Researcher: The target is the molybdate ABC transporter substrate-binding protein from Hyphomicrobiales.

Target sequence: MNSLRILSGGAAEGLVGRTAPGVTASTGFAVTGTFGAVGDMAAKLRAGEGADIMILTRALIDDLEAEGLVLAGSAVDVGAVPTSVAVRTGDAVPDVSTQEALRAALLAAPALFCPNIETSTAGRHVAAVLSQLGIRQEMEAKLRVHPNGAKAMAALAASGIDGAIGSTQATEILNTPGITLIAHLPEGVGLLTVYTAGVTTKSPHADAARTLIAALAASPVRPELGFEV

Starting binder: MPRLSRSAREFLEREIRKILEILKERSDAIKEEIERAMFAYHYSGSEEARRRIIRLRPEYEAVFARIRFLHAILRALKAQS

Computed backbone of the complex, before any changes:
């Protein structure tokens, strides 16, 4: 069976999972994906890993296109995702509605789970928010950094730590059982990230790849999964 | 592009990669500022955020045009090797 291989930020994993069966039915291509921090997925392609489709931030897709690794003219925006806050399902819901409330909630929490602060869009932003709130040093001992947002949320769910807080892209929170999205980050520290799909230059399956990309970008389930469209 | 010695190509490639690192840091910073403004505009309707997006997008495109140009030079240097 022909296969479409995806290297994708974790923010699109739920959407790929919901979209793939219909594309397989219409094209005959199996759809397989590796999901993780967007910087890590870009690095895999730069290192020569085979893929047909990249789903990353707009800036990373633009970079790969400039490098000749993503086909010029193939990029399509899939949707935008706000960075958001989660707790374990059933835990008390802290007030995170303002920068001051968020600061207090984070200082009171025994742990903060987030994705990689160098290679993940959400992880870099969480670190920047901690600095902007003036609590980066205070939070250091409580920061629980994981390779990507999906792993960070799974760790939050399994942590057994009452009152622990997580933060990553809304779609990763909603795709993780056992945790509850309680809010987007408040005004002044919010981030709304555009995710973009592109066809790799070396794909032998560009037409099927474009079909999958079109299905992702037109999917009616994107809002349910956490995308703003 | 004129044909260059191996040592000249290697020197240019190193210098271009240094410039690309700087430009990529700048493009990332502009993108992040756009994404913060997009949040503010989308959820609160901030007119100041809308104006910020309009101002920043051409800056992003200008930096990116330079990134594309430098990658084109790197490809031309590789084609000589």
């Amino acid at each position: 069976m022909n296969s479409l291989r995806i290297l994708s930020g974790g923010a699109a994993e739920g959407l790929v999972g919901r979209t793939a069966p219909g594309v397989t039915a219409s094209t005959g291509f199996a759809v397989t994906g590796t999901f993780g921090a967007v910087g890590d997925m870009a690095a895999k392609l730069r290192a020569g890993e085979g893929a047909d489709i990249m789903i990353l931030t707009r800036a990373l897709i633009d970079d790969l296109e400039a490098e000749g690794l993503v086909l010029a003219g193939s990029a399509v925006d899939v949707g935008a995702v706000p960075t958001s806050v989660a707790v374990r399902t059933g835990d008390a819901v802290p007030d995170v509605s303002t920068q001051e409330a968020l600061r207090a909630a984070l200082l009171a929490a025994p742990a903060l789970f987030c994705p990689n602060i160098e290679t993940s869009t959400a992880g870099r932003h969480v670190a920047a928010v901690l600095s902007q709130l003036g609590i980066r040093q205070e939070m250091e001992a409580k920061l629980r950094v994981h390779p990507n947002g999906a792993k960070a949320m799974a760790a939050l769910a399994a942590s057994g730590i009452d009152g622990a807080i997580g933060s990553t892209q809304a779609t990763e929170i909603l795709n993780t059982p056992g945790i509850t999205l309680i809010a987007h980050l408040p005004e002044g520290v919010g981030l709304l990230t555009v995710y973009t799909a592109g066809v790799t230059t070396k794909s032998p399956h560009a037409d099927a790849a474009r079909t999958l990309i079109a299905a992702l970008a037109a999917s009616p389930v994107r809002p349910e999964l956490g995308f703003e469209v | 592009m004129p044909r260059l010695s191996r040592s000249a190509r290697e020197f240019l490639e190193r210098e271009i990669r240094k410039i690309l690192e700087i430009l990529k840091e700048r493009s990332d910073a502009i993108k992040e500022e756009i994404e913060r403004a997009m949040f503010a505009y989308h959820y609160s309707g901030s007119e100041e955020a809308r104006r910020r997006i309009i101002r920043l997008r051409p800056e992003y495109e200008a930096v990116f045009a330079r990134i594309r140009f430098l990658h084109a030079i790197l490809r031309a240097l590789k084609a000589q090797s």

Modeller: All structures and outcomes here are computed predictions rather than measurements, so real binding may differ.

Researcher: What does F64M, in the binder's second helix, do?

Modeller: It is predicted to impair binding severely. Phe64 rests against the target's Asp62 and Ala66, whereas the methionine variant cannot be placed reliably on the target, so its contacts are unknown. A flat, rigid ring may support this patch better than a flexible chain. The starting design remains our baseline.

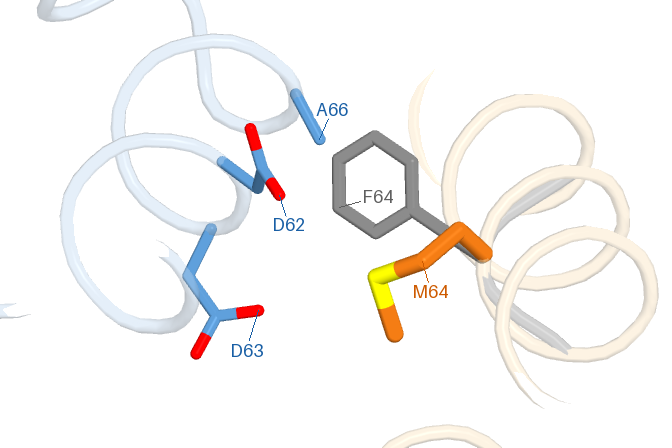
F64M laid onto the earlier pose near target Asp62, Asp63 and Ala66, with the old side chain gray, the new one orange and target residues blue. Throughout, dashed lines are the polar contacts of just the one model drawn; the description keeps to bonds found in a majority of the models.

Researcher: What about E35R, in the first helix?

Modeller: That variant is expected to be a much weaker binder and is dropped. Glu35 lies along the target's strand at Leu191, Leu192 and Thr193, hydrogen bonding to Thr193 and, backbone to backbone, to Leu192. Arginine yields no dependable bound arrangement, perhaps because a long, positive side chain fits poorly where the backbones approach so closely.

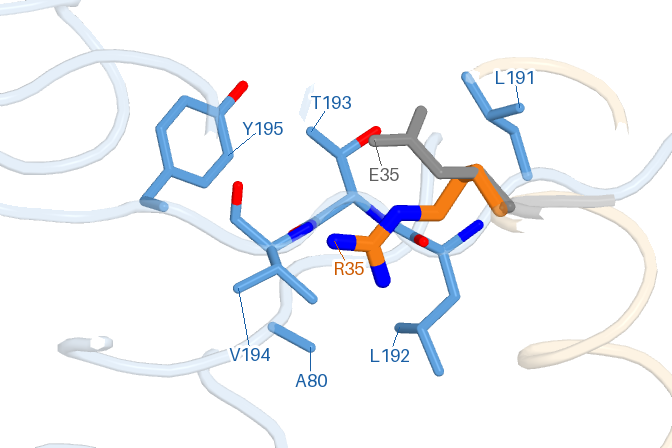
E35R laid onto the earlier pose, with target residues including Leu191, Leu192 and Thr193.

Researcher: And E35K?

Modeller: It is predicted to bind far worse too, so Glu35 stays. Again the binder's placement is uncertain. Lysine shares arginine's reach and positive charge, which strengthens the suspicion that this combination is unsuitable beside the strand.

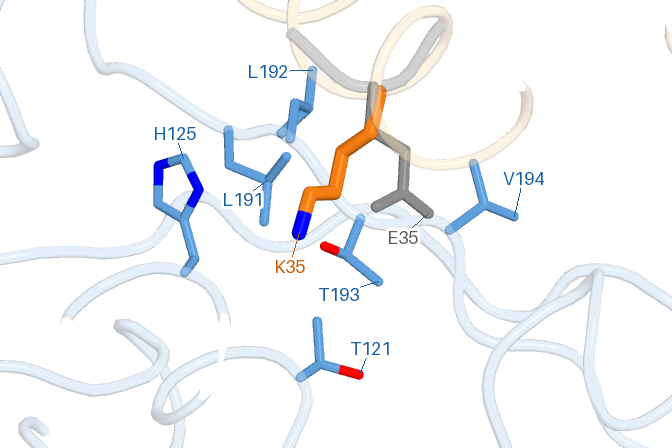
E35K laid onto the earlier pose, with target Thr121, His125 and Leu191 to Val194.

Researcher: How does H71Y, in the second helix, fare?

Modeller: It is expected to leave affinity about the same. Either ring leans on the target's Ala66 and Glu67, and tyrosine's hydroxyl finds no new partner. The baseline keeps His71.

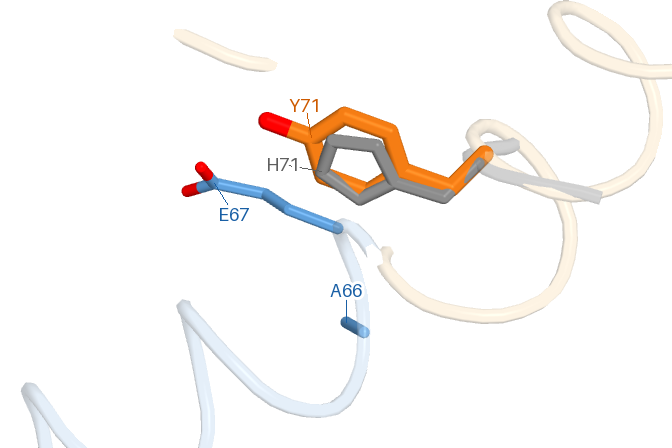
H71Y beside target Ala66 and Glu67.

Researcher: What happens with I67K, one turn away?

Modeller: It is predicted to boost binding. Ile67 only grazes the target's Ala66, while Lys67 forms a salt bridge with target Asp63. The binder's Lys24 also switches its salt bridge from target Glu67 to Asp63 and no longer sits near the like-charged target Arg46. Better charge pairing along this acidic helix probably explains the gain. This variant becomes the baseline.

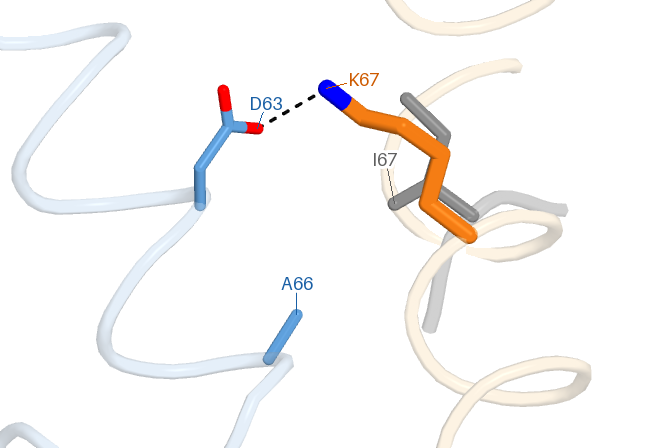
I67K beside target Asp63 and Ala66.

Researcher: What does R75L do, further along the second helix?

Modeller: It is expected to reduce affinity sharply and is not kept. Arg75 hydrogen bonds to the backbone of target Ala66; leucine's side chain cannot, and makes no lasting contact. On the other helix, the binder's Glu35 also loses its contact with target Leu191 and its hydrogen bond to Thr193. In this baseline, Arg75 may help keep the whole binder seated.

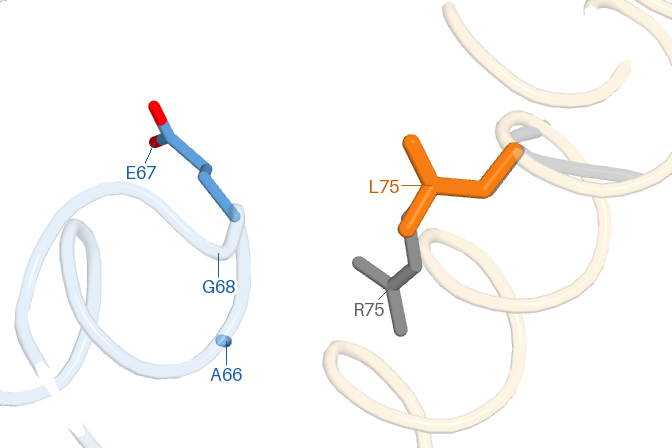
R75L with target Ala66, Glu67 and Gly68.

Researcher: The next step is E32Y, in the first helix. What follows?

Modeller: This mutation is expected to enhance affinity. Glu32 merely brushes the target's Arg124 and Leu191. Tyr32 settles against target His125 and Leu191 and hydrogen bonds to His125, while the binder's Arg68 regains contact with target Ala66. Tyrosine plausibly suits this mixed patch by offering both a broad ring and a polar tip. The baseline now carries I67K and E32Y.

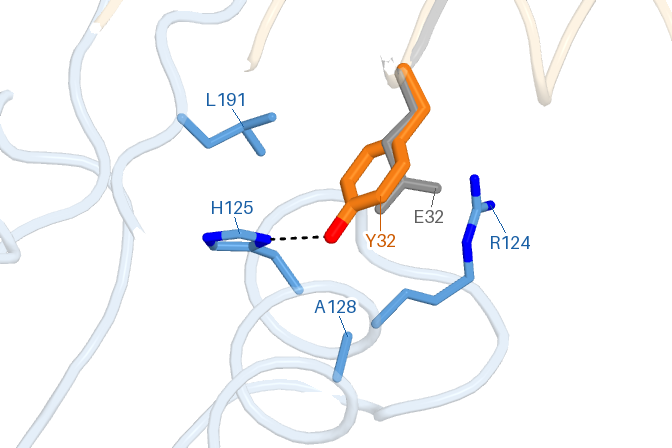
E32Y among target Arg124, His125, Ala128 and Leu191.

Researcher: And H42R, on the same helix?

Modeller: It is predicted to bind about as well, so His42 stays. Histidine touches the target's Leu192 and Glu228 and hydrogen bonds to the latter. Arginine keeps the Leu192 contact and forms a salt bridge with Glu228, apparently an even trade.

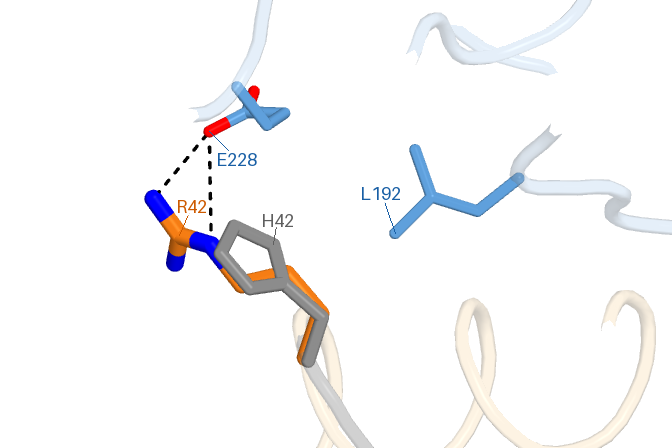
H42R beside target Leu192 and Glu228.

Researcher: What does R75L do on the current baseline?

Modeller: This time it is predicted to leave binding essentially unchanged. The hydrogen bond to target Ala66 again disappears, and leucine only skims target Glu67. The binder also loses Glu35's bond to the target's Val194 backbone, Tyr60's packing against target Asp62 and Arg68's contact with Ala66. The two baselines differ only by E32Y, so Tyr32 may anchor the binder enough to make such losses tolerable. With nothing gained, Arg75 remains.

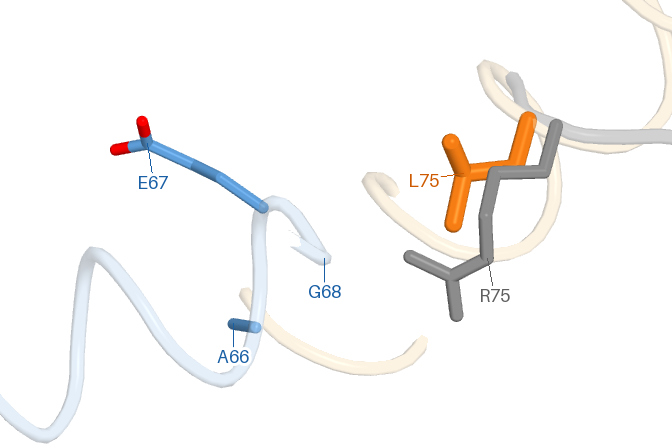
R75L with target Ala66, Glu67 and Gly68.

Researcher: How about E35H, in the first helix?

Modeller: It is expected to be a comparable binder and is not adopted. Histidine gives up glutamate's hydrogen bonds to target Thr193 and the Val194 backbone, but lies against Leu191 through Val194 and preserves the backbone bond to Leu192. A negative charge thus seems dispensable here, and fit against the strand may matter more. However, the arginine and lysine variants come from an earlier baseline, so the comparison is imperfect.

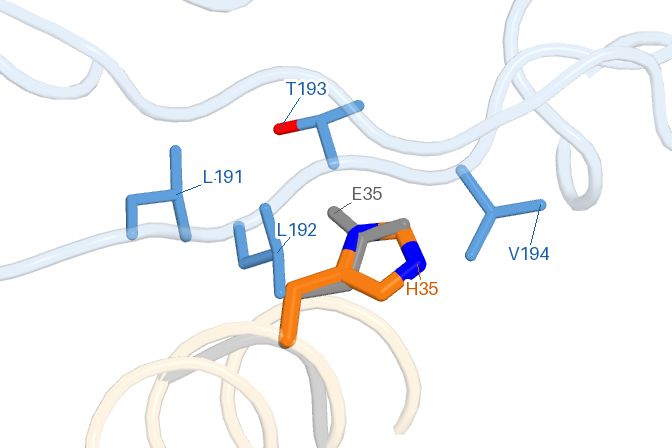
E35H along target Leu191, Leu192, Thr193 and Val194.

Researcher: What comes of R68K, in the second helix?

Modeller: Affinity is expected to hold steady. Both side chains touch the target's Ala66, which suggests arginine's head group adds little there. The baseline is unchanged.

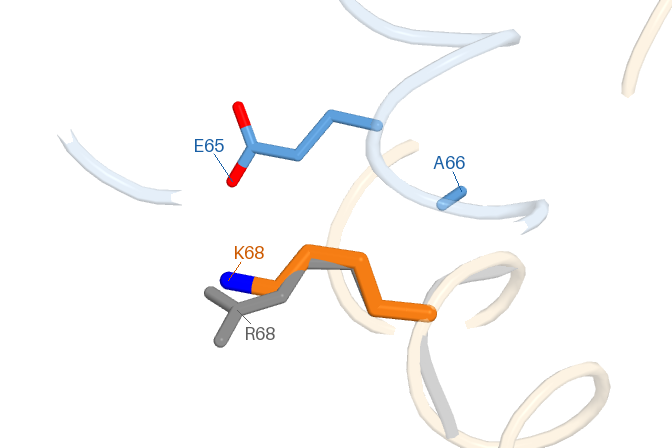
R68K near target Glu65 and Ala66.

Researcher: And I22V, in the first helix?

Modeller: It is predicted to make no real difference to binding. Neither residue holds a contact with the target, and the binder appears to tolerate the smaller side chain. Ile22 is retained.

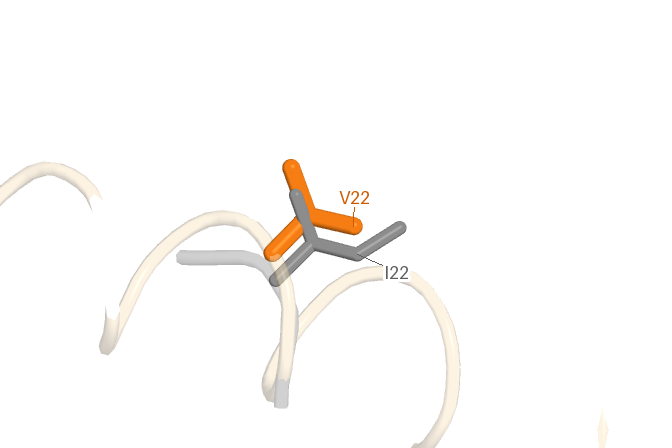
I22V, with no target residue close enough to be drawn.

Researcher: What does F39Y do, on that same helix?

Modeller: It is predicted to bind similarly. Phe39 nestles among the target's Pro82, His184, Gly190, Leu191 and Leu192. Tyrosine adds a hydrogen bond to the backbone of target Leu185 but loses touch with Pro82 and Leu192. The polar gain may simply offset the nonpolar loss, and Phe39 stays.

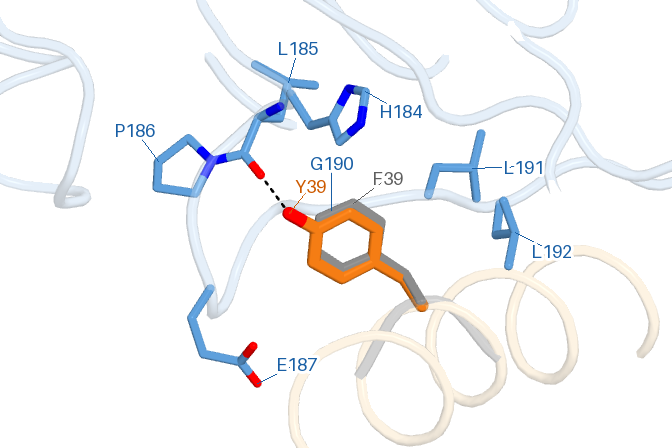
F39Y with target residues including His184, Leu185, Gly190, Leu191 and Leu192.

Researcher: How does R68M, in the second helix, turn out?

Modeller: It is expected neither to enhance nor to reduce affinity, and is set aside. Uncharged methionine meets target Ala66 as arginine and lysine do, so the contact probably relies on the side chain's nonpolar stretch.

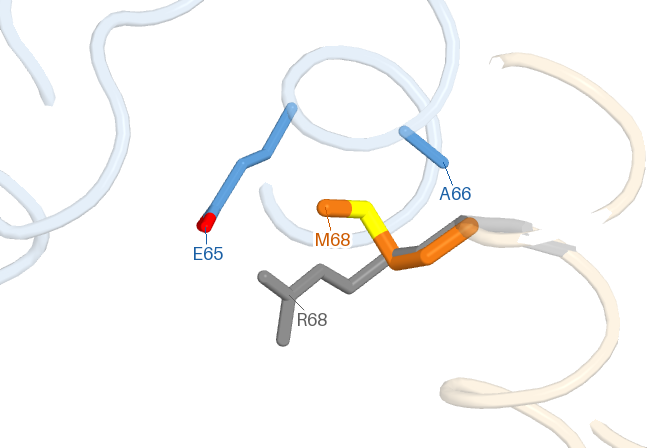
R68M near target Glu65 and Ala66.

Researcher: What about S44M, in the first helix?

Modeller: Predicted binding stays level. Serine hardly reaches Glu187 in a target loop, while methionine rests against it. A nonpolar chain presumably gains little beside a charged residue, and the baseline keeps Ser44.

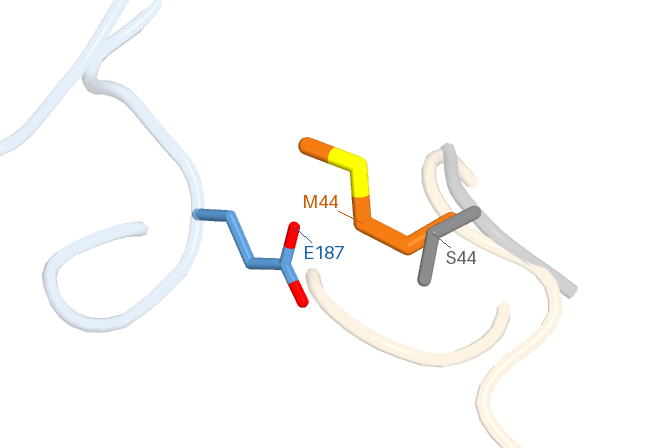
S44M beside target Glu187.

Researcher: And S44L?

Modeller: It too is expected to bind about as well as the baseline and is not carried forward. Leucine reaches target Glu187, and the binder's Tyr43 picks up a contact with target Leu192. The contacts do not explain why that addition brings no benefit.

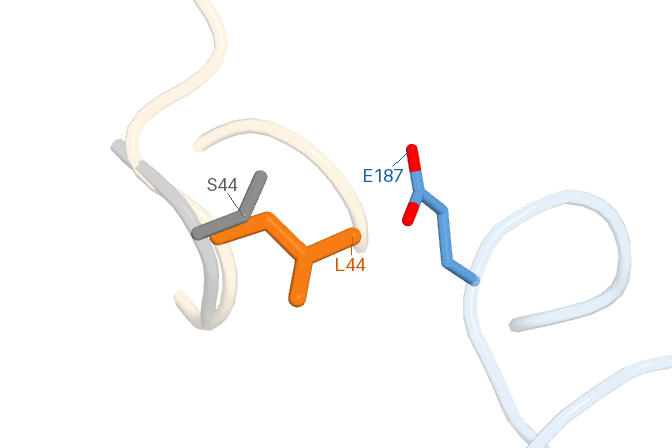
S44L beside target Glu187.

Researcher: Which design comes out best overall?

Modeller: The one carrying I67K and E32Y. It is predicted to bind far better than the starting design, with a confidently modelled interface.

Final binder: MPRLSRSAREFLEREIRKILEILKERSDAIKYEIERAMFAYHYSGSEEARRRIIRLRPEYEAVFARKRFLHAILRALKAQS

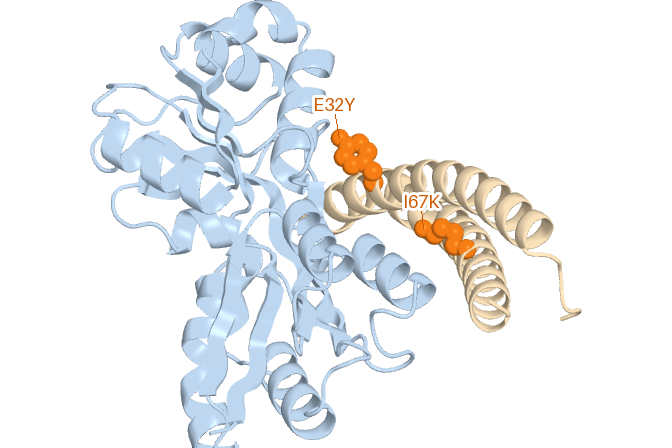
The final complex, with the target pale blue, the binder pale orange and the side chains from E32Y and I67K as orange spheres.

Researcher: What does this target want from a binder?

Modeller: The predictions favor a first helix that covers the target's strand around Leu191 to Val194. Binder position 35 takes glutamate or, on the later baseline, histidine, with its backbone bonded to target Leu192. Aromatic residues flank it: tyrosine at 32 for target His125 and Leu191, and phenylalanine or tyrosine at 39. Histidine or arginine at 42 pairs with target Glu228. The binder's Met38 and Tyr43 extend this surface, though no step tests them.

On the second helix, the predictions favor phenylalanine at 64 against target Asp62, lysine at 67 for target Asp63, and arginine at 75 for the target's Ala66 backbone. They argue against arginine or lysine at 35, methionine at 64, and leucine at 75 when Tyr32 is absent. The mutations tried at binder positions 22, 44, 68 and 71 leave predicted affinity about the same, even where they add contact.